# Fitting a nanobody to a DUF4136 domain-containing protein

How does a binder cover greasy side chains without stranding the charges beside them? This site on a DUF4136 domain-containing protein from a Cyclobacteriaceae bacterium poses that problem: its mostly helical surface mixes leucines with glutamines, a lysine and an aspartate.

Target: MNYKYPLADEKLRSLLMLCLATLLFSCMSQTPHYNYADGNANQYFVTAFSLQYVPVKPEESSTGMYSGGEPAEIQLTQKQFNDLRQLFEKAISATSSHITDRVKMSGQVTRTTTSDTVMIILQPNAPEQIALESALKGLLGK

Starting nanobody: QVQLVESGGGLVQVGGSLRLSCVVSGSDFDFAELGWYRQAPGKRREMVADISFLGGTDYAGSVKGRFTISRDNAKKTSYLQMNNVKPEDTGVYYCRLYLGRAYWGQGTQVTVSS

The predicted pose of the binder on its target:
Amino acid sequence: MNYKYPLADEKLRSLLMLCLATLLFSCMSQTPHYNYADGNANQYFVTAFSLQYVPVKPEESSTGMYSGGEPAEIQLTQKQFNDLRQLFEKAISATSSHITDRVKMSGQVTRTTTSDTVMIILQPNAPEQIALESALKGLLGK
Amino acid sequence: QVQLVESGGGLVQVGGSLRLSCVVSGSDFDFAELGWYRQAPGKRREMVADISFLGGTDYAGSVKGRFTISRDNAKKTSYLQMNNVKPEDTGVYYCRLYLGRAYWGQGTQVTVSS
Repeated sequence: MNYKYPLADEKLRSLLMLCLATLLFSCMSQTPHYNYADGNANQYFVTAFSLQYVPVKPEESSTGMYSGGEPAEIQLTQKQFNDLRQLFEKAISATSSHITDRVKMSGQVTRTTTSDTVMIILQPNAPEQIALESALKGLLGK
Repeated sequence: QVQLVESGGGLVQVGGSLRLSCVVSGSDFDFAELGWYRQAPGKRREMVADISFLGGTDYAGSVKGRFTISRDNAKKTSYLQMNNVKPEDTGVYYCRLYLGRAYWGQGTQVTVSS
């Protein structure tokens, strides 16, 4: 009988089980949350399960007169989240549409995971901004 | 108010084809998840197919390769193309729209005869 490293084999099994556990934990913890802030600072929050709209209220506006409307929240199906995720990730990857400072009518995209936060600013009327805003508004019935 | 109106049901022979349509009004169709469900007599309503707003599809295992869901956003219409139908495909077919909550049509009867 040839034991090709029975002690190493036992440590290898333990390491593989630990690696598998950490990989599974990492996958579960890597589901991103997204935020979009439009040019008026109304905010959209997206999780795997929900889309929430948090509008600017008149008392928060610079003139005291602007309102982003009513807050709203809907539950998302897995397919709806996956589609929104595609639009957010396209916006994040589209470096030619990014600008460094917020300007009038720009949009800000934030992606948050347990390990990092990515923030980019989309120039006004970028195709990625138009697609993302259309989907966020359309899903809420705005 | 949201309305879903199914059409295209009827009698079809085993191995035949049928196309179901669902016209939607009163909703933002473009971003909804659309689906088709069916219910045979004495059985629970079951998912047949669904399609996301970017076009991702899922099918029940019993219809995969035979049925195709599609959407036409300009016409606000969901389609179920049923090919190579079997007796077990008999039932009432319901259109579903999901946008924050589920909305259902009244159903259309499909009967597969030999």

All structures here are modelled, and every verdict on binding is computed from them, not measured. Numbering is sequential along each chain rather than by antibody convention, and swaps are always in the binder.

## Design 1: p.Asp28Asn

What happens when a CDR1 acid becomes an amide?

Result: The swap is predicted to boost binding and is kept. Asp28 only grazes target Gly138, whereas Asn28 rests against it and hydrogen-bonds to its backbone, probably because an amide can donate a hydrogen bond.

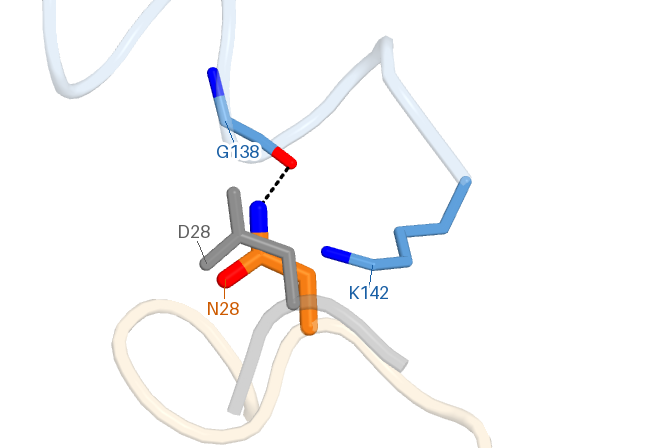
The p.Asp28Asn swap near target Gly138, with the old side chain gray, the new orange and target residues blue. In every panel, a dashed line is a polar contact in that particular model; only those that persist from model to model count as bonds in the text.

## Design 2: p.Gly56His

Does CDR2 have a use for an imidazole?

Result: Predicted binding is improved, and His56 carries forward. Gly56 merely brushes target Lys79; histidine reaches target Gln86 with a hydrogen bond, a plausible source of the gain.

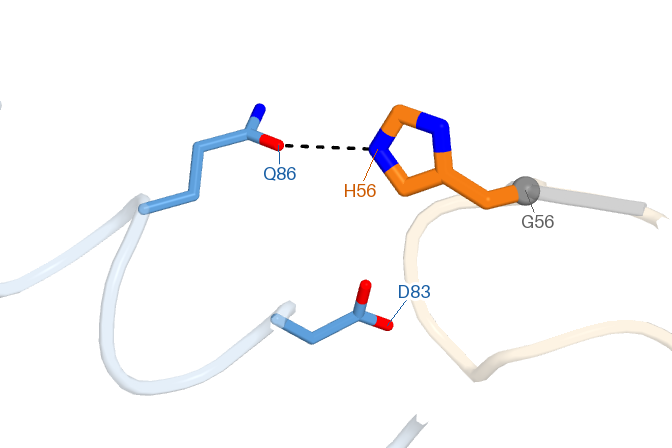
The p.Gly56His swap near target Asp83 and Gln86.

## Design 3: p.Phe31Leu/p.Ser52Asp/p.Tyr98Phe

What if all three loops change together?

Result: This design ranks far worse than the best design so far, with no reliable pose. Previously, binder Phe31 covers target Ser134, Ala135, Gly138 and Leu139, binder Ser52 hydrogen-bonds to target Asp83, and binder Tyr98 meets target Thr77 and Gln80. The new acid may repel Asp83, but no swap is isolated.

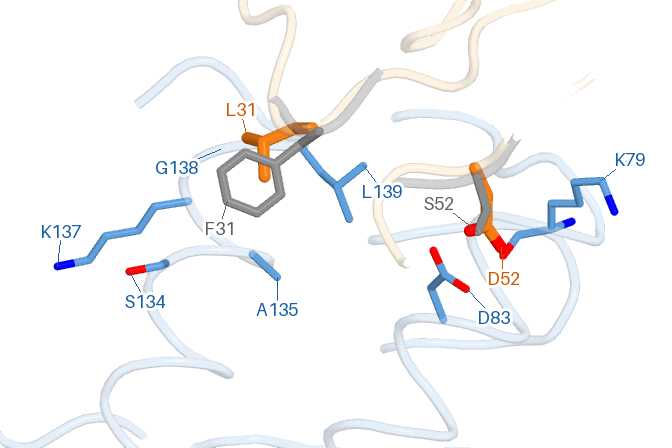
The p.Phe31Leu/p.Ser52Asp swaps overlaid on the earlier pose, near target Asp83 and Leu139.

## Design 4: p.Asp50Tyr/p.Ser52Trp/p.Gly100Leu

How do larger side chains fare in CDR2 and CDR3?

Result: Predicted binding is greatly reduced, and no trustworthy pose emerges. Binder Asp50 and Ser52 ordinarily engage target Lys79 and Asp83, respectively, while binder Gly100 skims target Ile74 and Gln75. Crowding and lost polar pairing could both contribute.

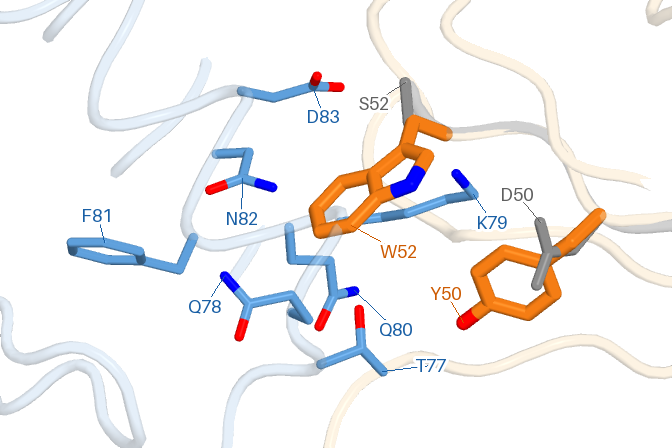
The p.Asp50Tyr/p.Ser52Trp swaps overlaid on the earlier pose, near target Lys79 and Asp83.

## Design 5: p.Gly55Leu/p.His56Lys/p.Gly100Arg

What do a leucine and two positive charges bring?

Result: The design comes out behind in the prediction. Leu55 finds no steady partner, Lys56 adds a salt bridge to target Asp83, and Arg100 reaches target Ile74, Leu140 and the Leu139 backbone. However, binder Asn28 loses target Gly138 and binder Phe31 loses target Leu139, which may outweigh those gains.

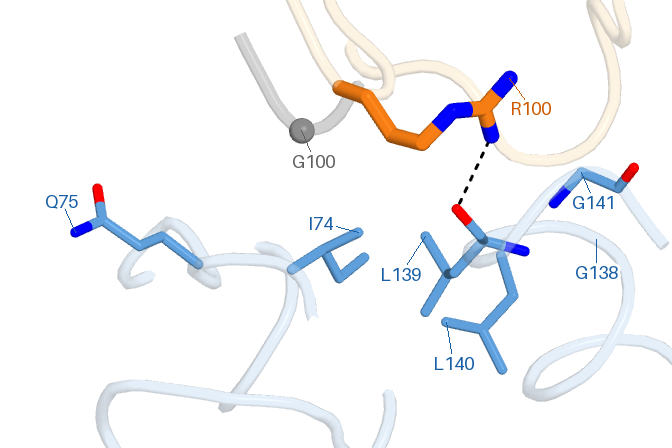
The p.Gly100Arg swap near target Ile74, Leu139 and Leu140.

## Design 6: p.Glu33Asp/p.Gly55Asn/p.His56Asn

How about a shorter CDR1 acid and two CDR2 amides?

Result: Together they are predicted to diminish binding. Asp33 keeps the hydrogen bond to target Thr77 but lies against Gln80 instead of Lys79. Asn56 bonds to target Asp83 instead of Gln86, and Asn55 has no steady contact. Either change of partner might be responsible.

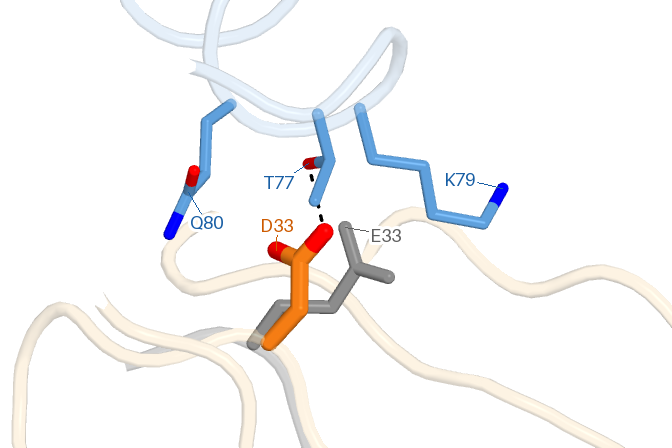
The p.Glu33Asp swap near target Thr77, Lys79 and Gln80.

## Design 7: p.Asp50Tyr

What does this CDR2 tyrosine do alone?

Result: It ranks far worse, leaving no dependable pose. Asp50 forms a salt bridge with target Lys79, which a neutral ring cannot replace. This swap alone could account for design 4.

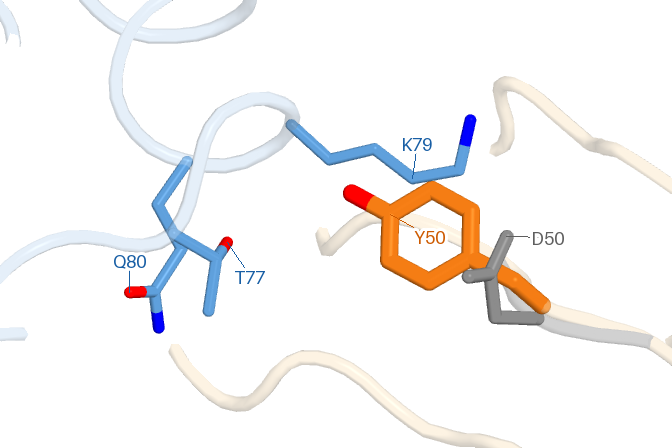
The p.Asp50Tyr swap overlaid on the earlier pose, near target Lys79.

## Design 8: p.Ser52Gly/p.Leu54Ile/p.Gly100Ser

What if serine and glycine trade places while a leucine becomes its isomer?

Result: Predicted binding is sharply reduced. Gly52 and Ile54 each lose a hydrogen bond to target Asp83, and Ile54 also loses target Leu87. Gains, including Ser100 against target Ile74, apparently cannot compensate, though individual effects remain unresolved.

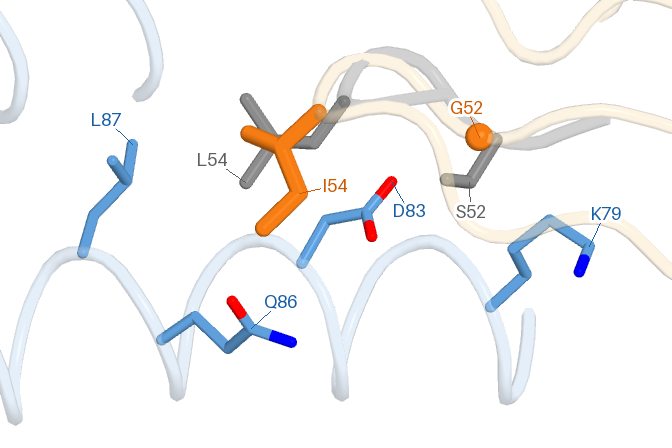
The p.Ser52Gly/p.Leu54Ile swaps near target Lys79, Asp83 and Leu87.

## Design 9: p.Asp58Trp

Does an indole suit the end of CDR2?

Result: The design ranks worse. Trp58 still lies against target Lys79, but the aspartate's salt bridge is gone, and binder Ser52 loses its contact with that lysine. Charge seems more useful here than bulk.

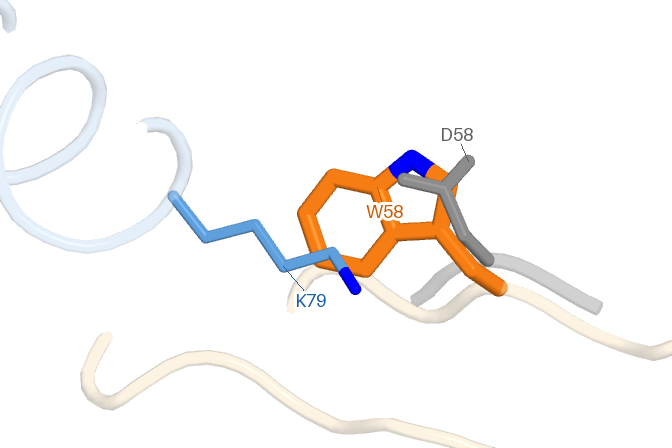
The p.Asp58Trp swap beside target Lys79.

## Design 10: p.Tyr98Asn/p.Leu99Ile/p.Ala102Pro

What comes of remodelling CDR3?

Result: It comes out ahead in the prediction and becomes the best design so far. Asn98 retains a backbone hydrogen bond to target Gln80 but no longer packs against it. That glutamine now contacts binder Phe53 and bonds to the backbone of binder Phe31. Ile99 still meets target Leu139, and Pro102 has no steady contact. Removing the ring may make room, or proline may stiffen the loop; the credit cannot be divided.

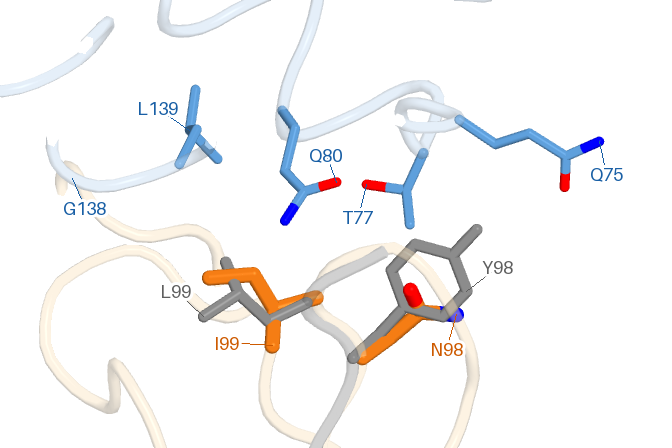
The p.Tyr98Asn/p.Leu99Ile swaps near target Thr77, Gln80 and Leu139.

## Design 11: p.Leu54Asn

How does an amide compare with a similarly sized CDR2 leucine?

Result: It falls far behind in the prediction. The backbone hydrogen bond to target Asp83 survives, but packing against target Gln86 and Leu87 disappears, and binder His56 switches from Gln86 to Asp83. Leucine's nonpolar surface and shape appear important.

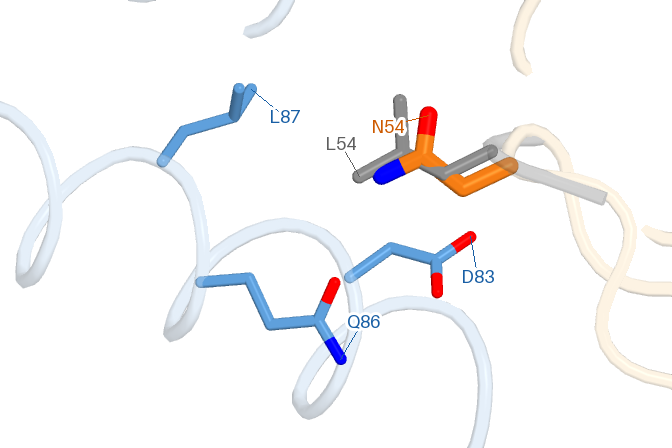
The p.Leu54Asn swap near target Asp83, Gln86 and Leu87.

## Design 12: p.Phe31Leu

What if this CDR1 residue stays hydrophobic but becomes aliphatic?

Result: Predicted binding is reduced. Leu31 retains target Gln80, Ala135, Gly138 and Leu139 but loses Ser134, suggesting that the broader ring covers this helix better.

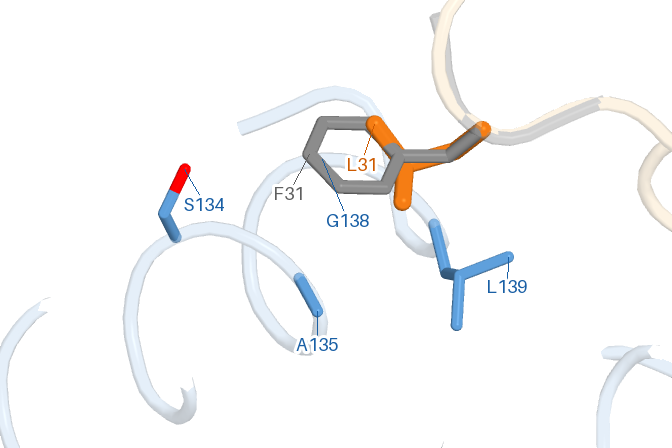
The p.Phe31Leu swap near target Ser134, Ala135, Gly138 and Leu139.

## Design 13: p.Ser52Lys

Does a positive charge suit this CDR2 position?

Result: Lysine is predicted to diminish binding greatly, and the pose becomes uncertain. Ser52 nestles against target Lys79 while bonding to target Asp83. A lysine could pair with that acid, but probably crowds the space or repels Lys79.

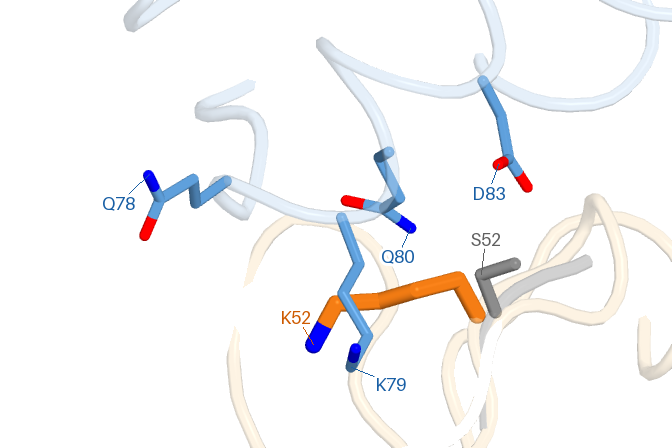
The p.Ser52Lys swap overlaid on the earlier pose, near target Lys79 and Asp83.

## Design 14: p.Asp50Glu/p.Asn98Trp/p.Gly100Ser

What follows from lengthening a CDR2 acid and enlarging two CDR3 residues?

Result: The design ranks far worse. Glu50 preserves the salt bridge to target Lys79, and Ser100 meets target Ile74. Target Gln80 gains a backbone bond from binder Ile99 but loses binder residues 31, 53 and 98. Tryptophan may disturb that cluster, though it is not tested alone.

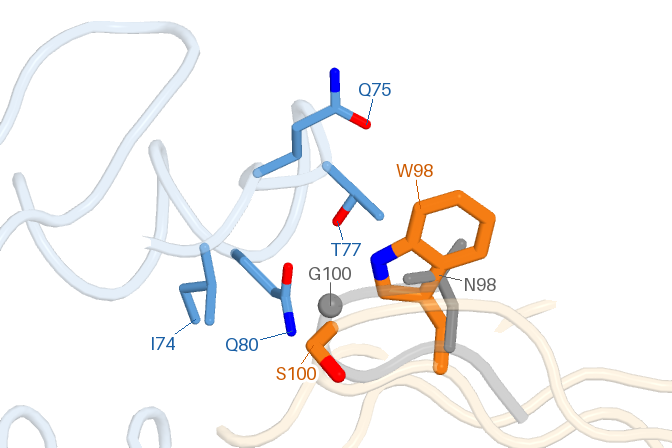
The p.Asn98Trp/p.Gly100Ser swaps near target Ile74, Thr77 and Gln80.

## Design 15: p.Glu33Tyr

How does a phenol compare with this CDR1 carboxylate?

Result: Predicted binding is much reduced, with no convincing pose. Glu33 hydrogen-bonds to target Thr77 and lies along target Lys79. A rigid, neutral ring presumably fits that polar space poorly.

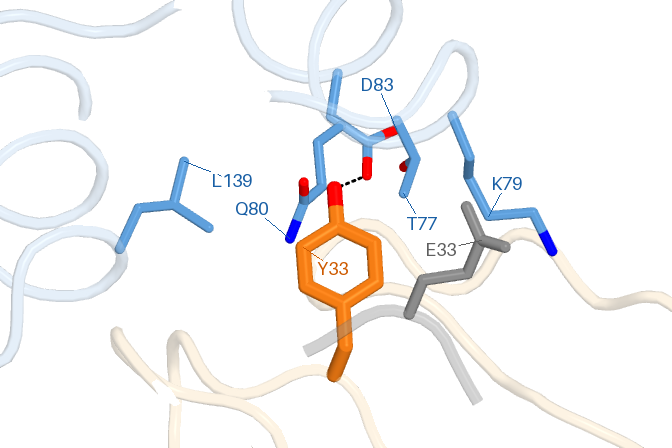
The p.Glu33Tyr swap near target Thr77, Lys79 and Gln80.

## Design 16: p.Phe53Arg

What does arginine offer in place of a CDR2 ring?

Result: The swap comes out far behind in the prediction, and the binder cannot be placed reliably. Phe53 sits among target Gln80, Asp83, Leu84, Ala135 and Leu139. Burying a charge in this partly greasy groove is probably costly.

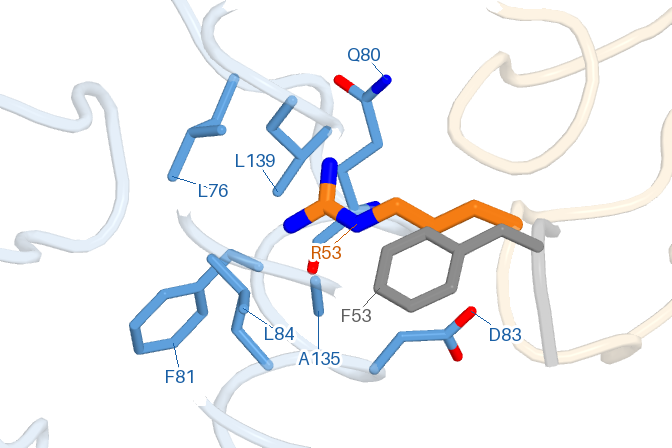
The p.Phe53Arg swap overlaid on the earlier pose, near target Leu84, Ala135 and Leu139.

## What does this target want?

The overall best is design 10, carrying p.Asp28Asn/p.Gly56His/p.Tyr98Asn/p.Leu99Ile/p.Ala102Pro. Its predicted binding is greatly improved over the start, and its interface is modelled with confidence.

Final nanobody: QVQLVESGGGLVQVGGSLRLSCVVSGSNFDFAELGWYRQAPGKRREMVADISFLGHTDYAGSVKGRFTISRDNAKKTSYLQMNNVKPEDTGVYYCRLNIGRPYWGQGTQVTVSS

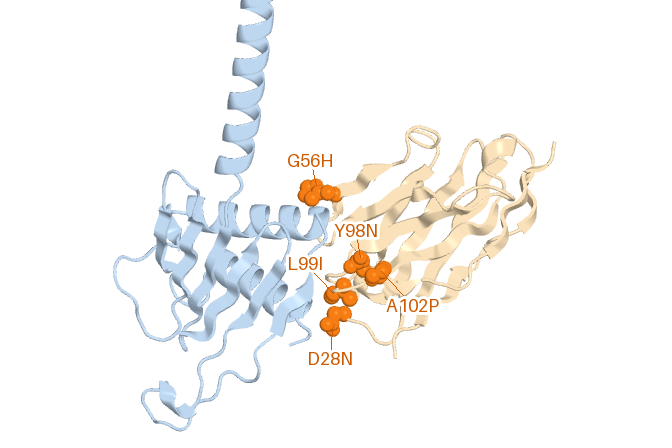
The final complex, with the target pale blue, the binder pale orange and changed side chains as orange spheres.

The predictions favor a hydrophobic core of binder Phe31, Phe53 and Leu54 against the target helices. Beside it, they favor acids at binder positions 33, 50 and 58 around target Lys79, and a small hydrogen-bond donor, binder Ser52, facing target Asp83. At the edges, binder Asn28 and His56 supply hydrogen bonds, while the CDR3 residues Asn98, Ile99 and Pro102 are supported only as a set.

They disfavor aromatic replacements for those acids, long positive side chains at binder positions 52 and 53, an amide at 54 and a smaller hydrophobe at 31. New contacts appear to offer little when established ones are lost in exchange.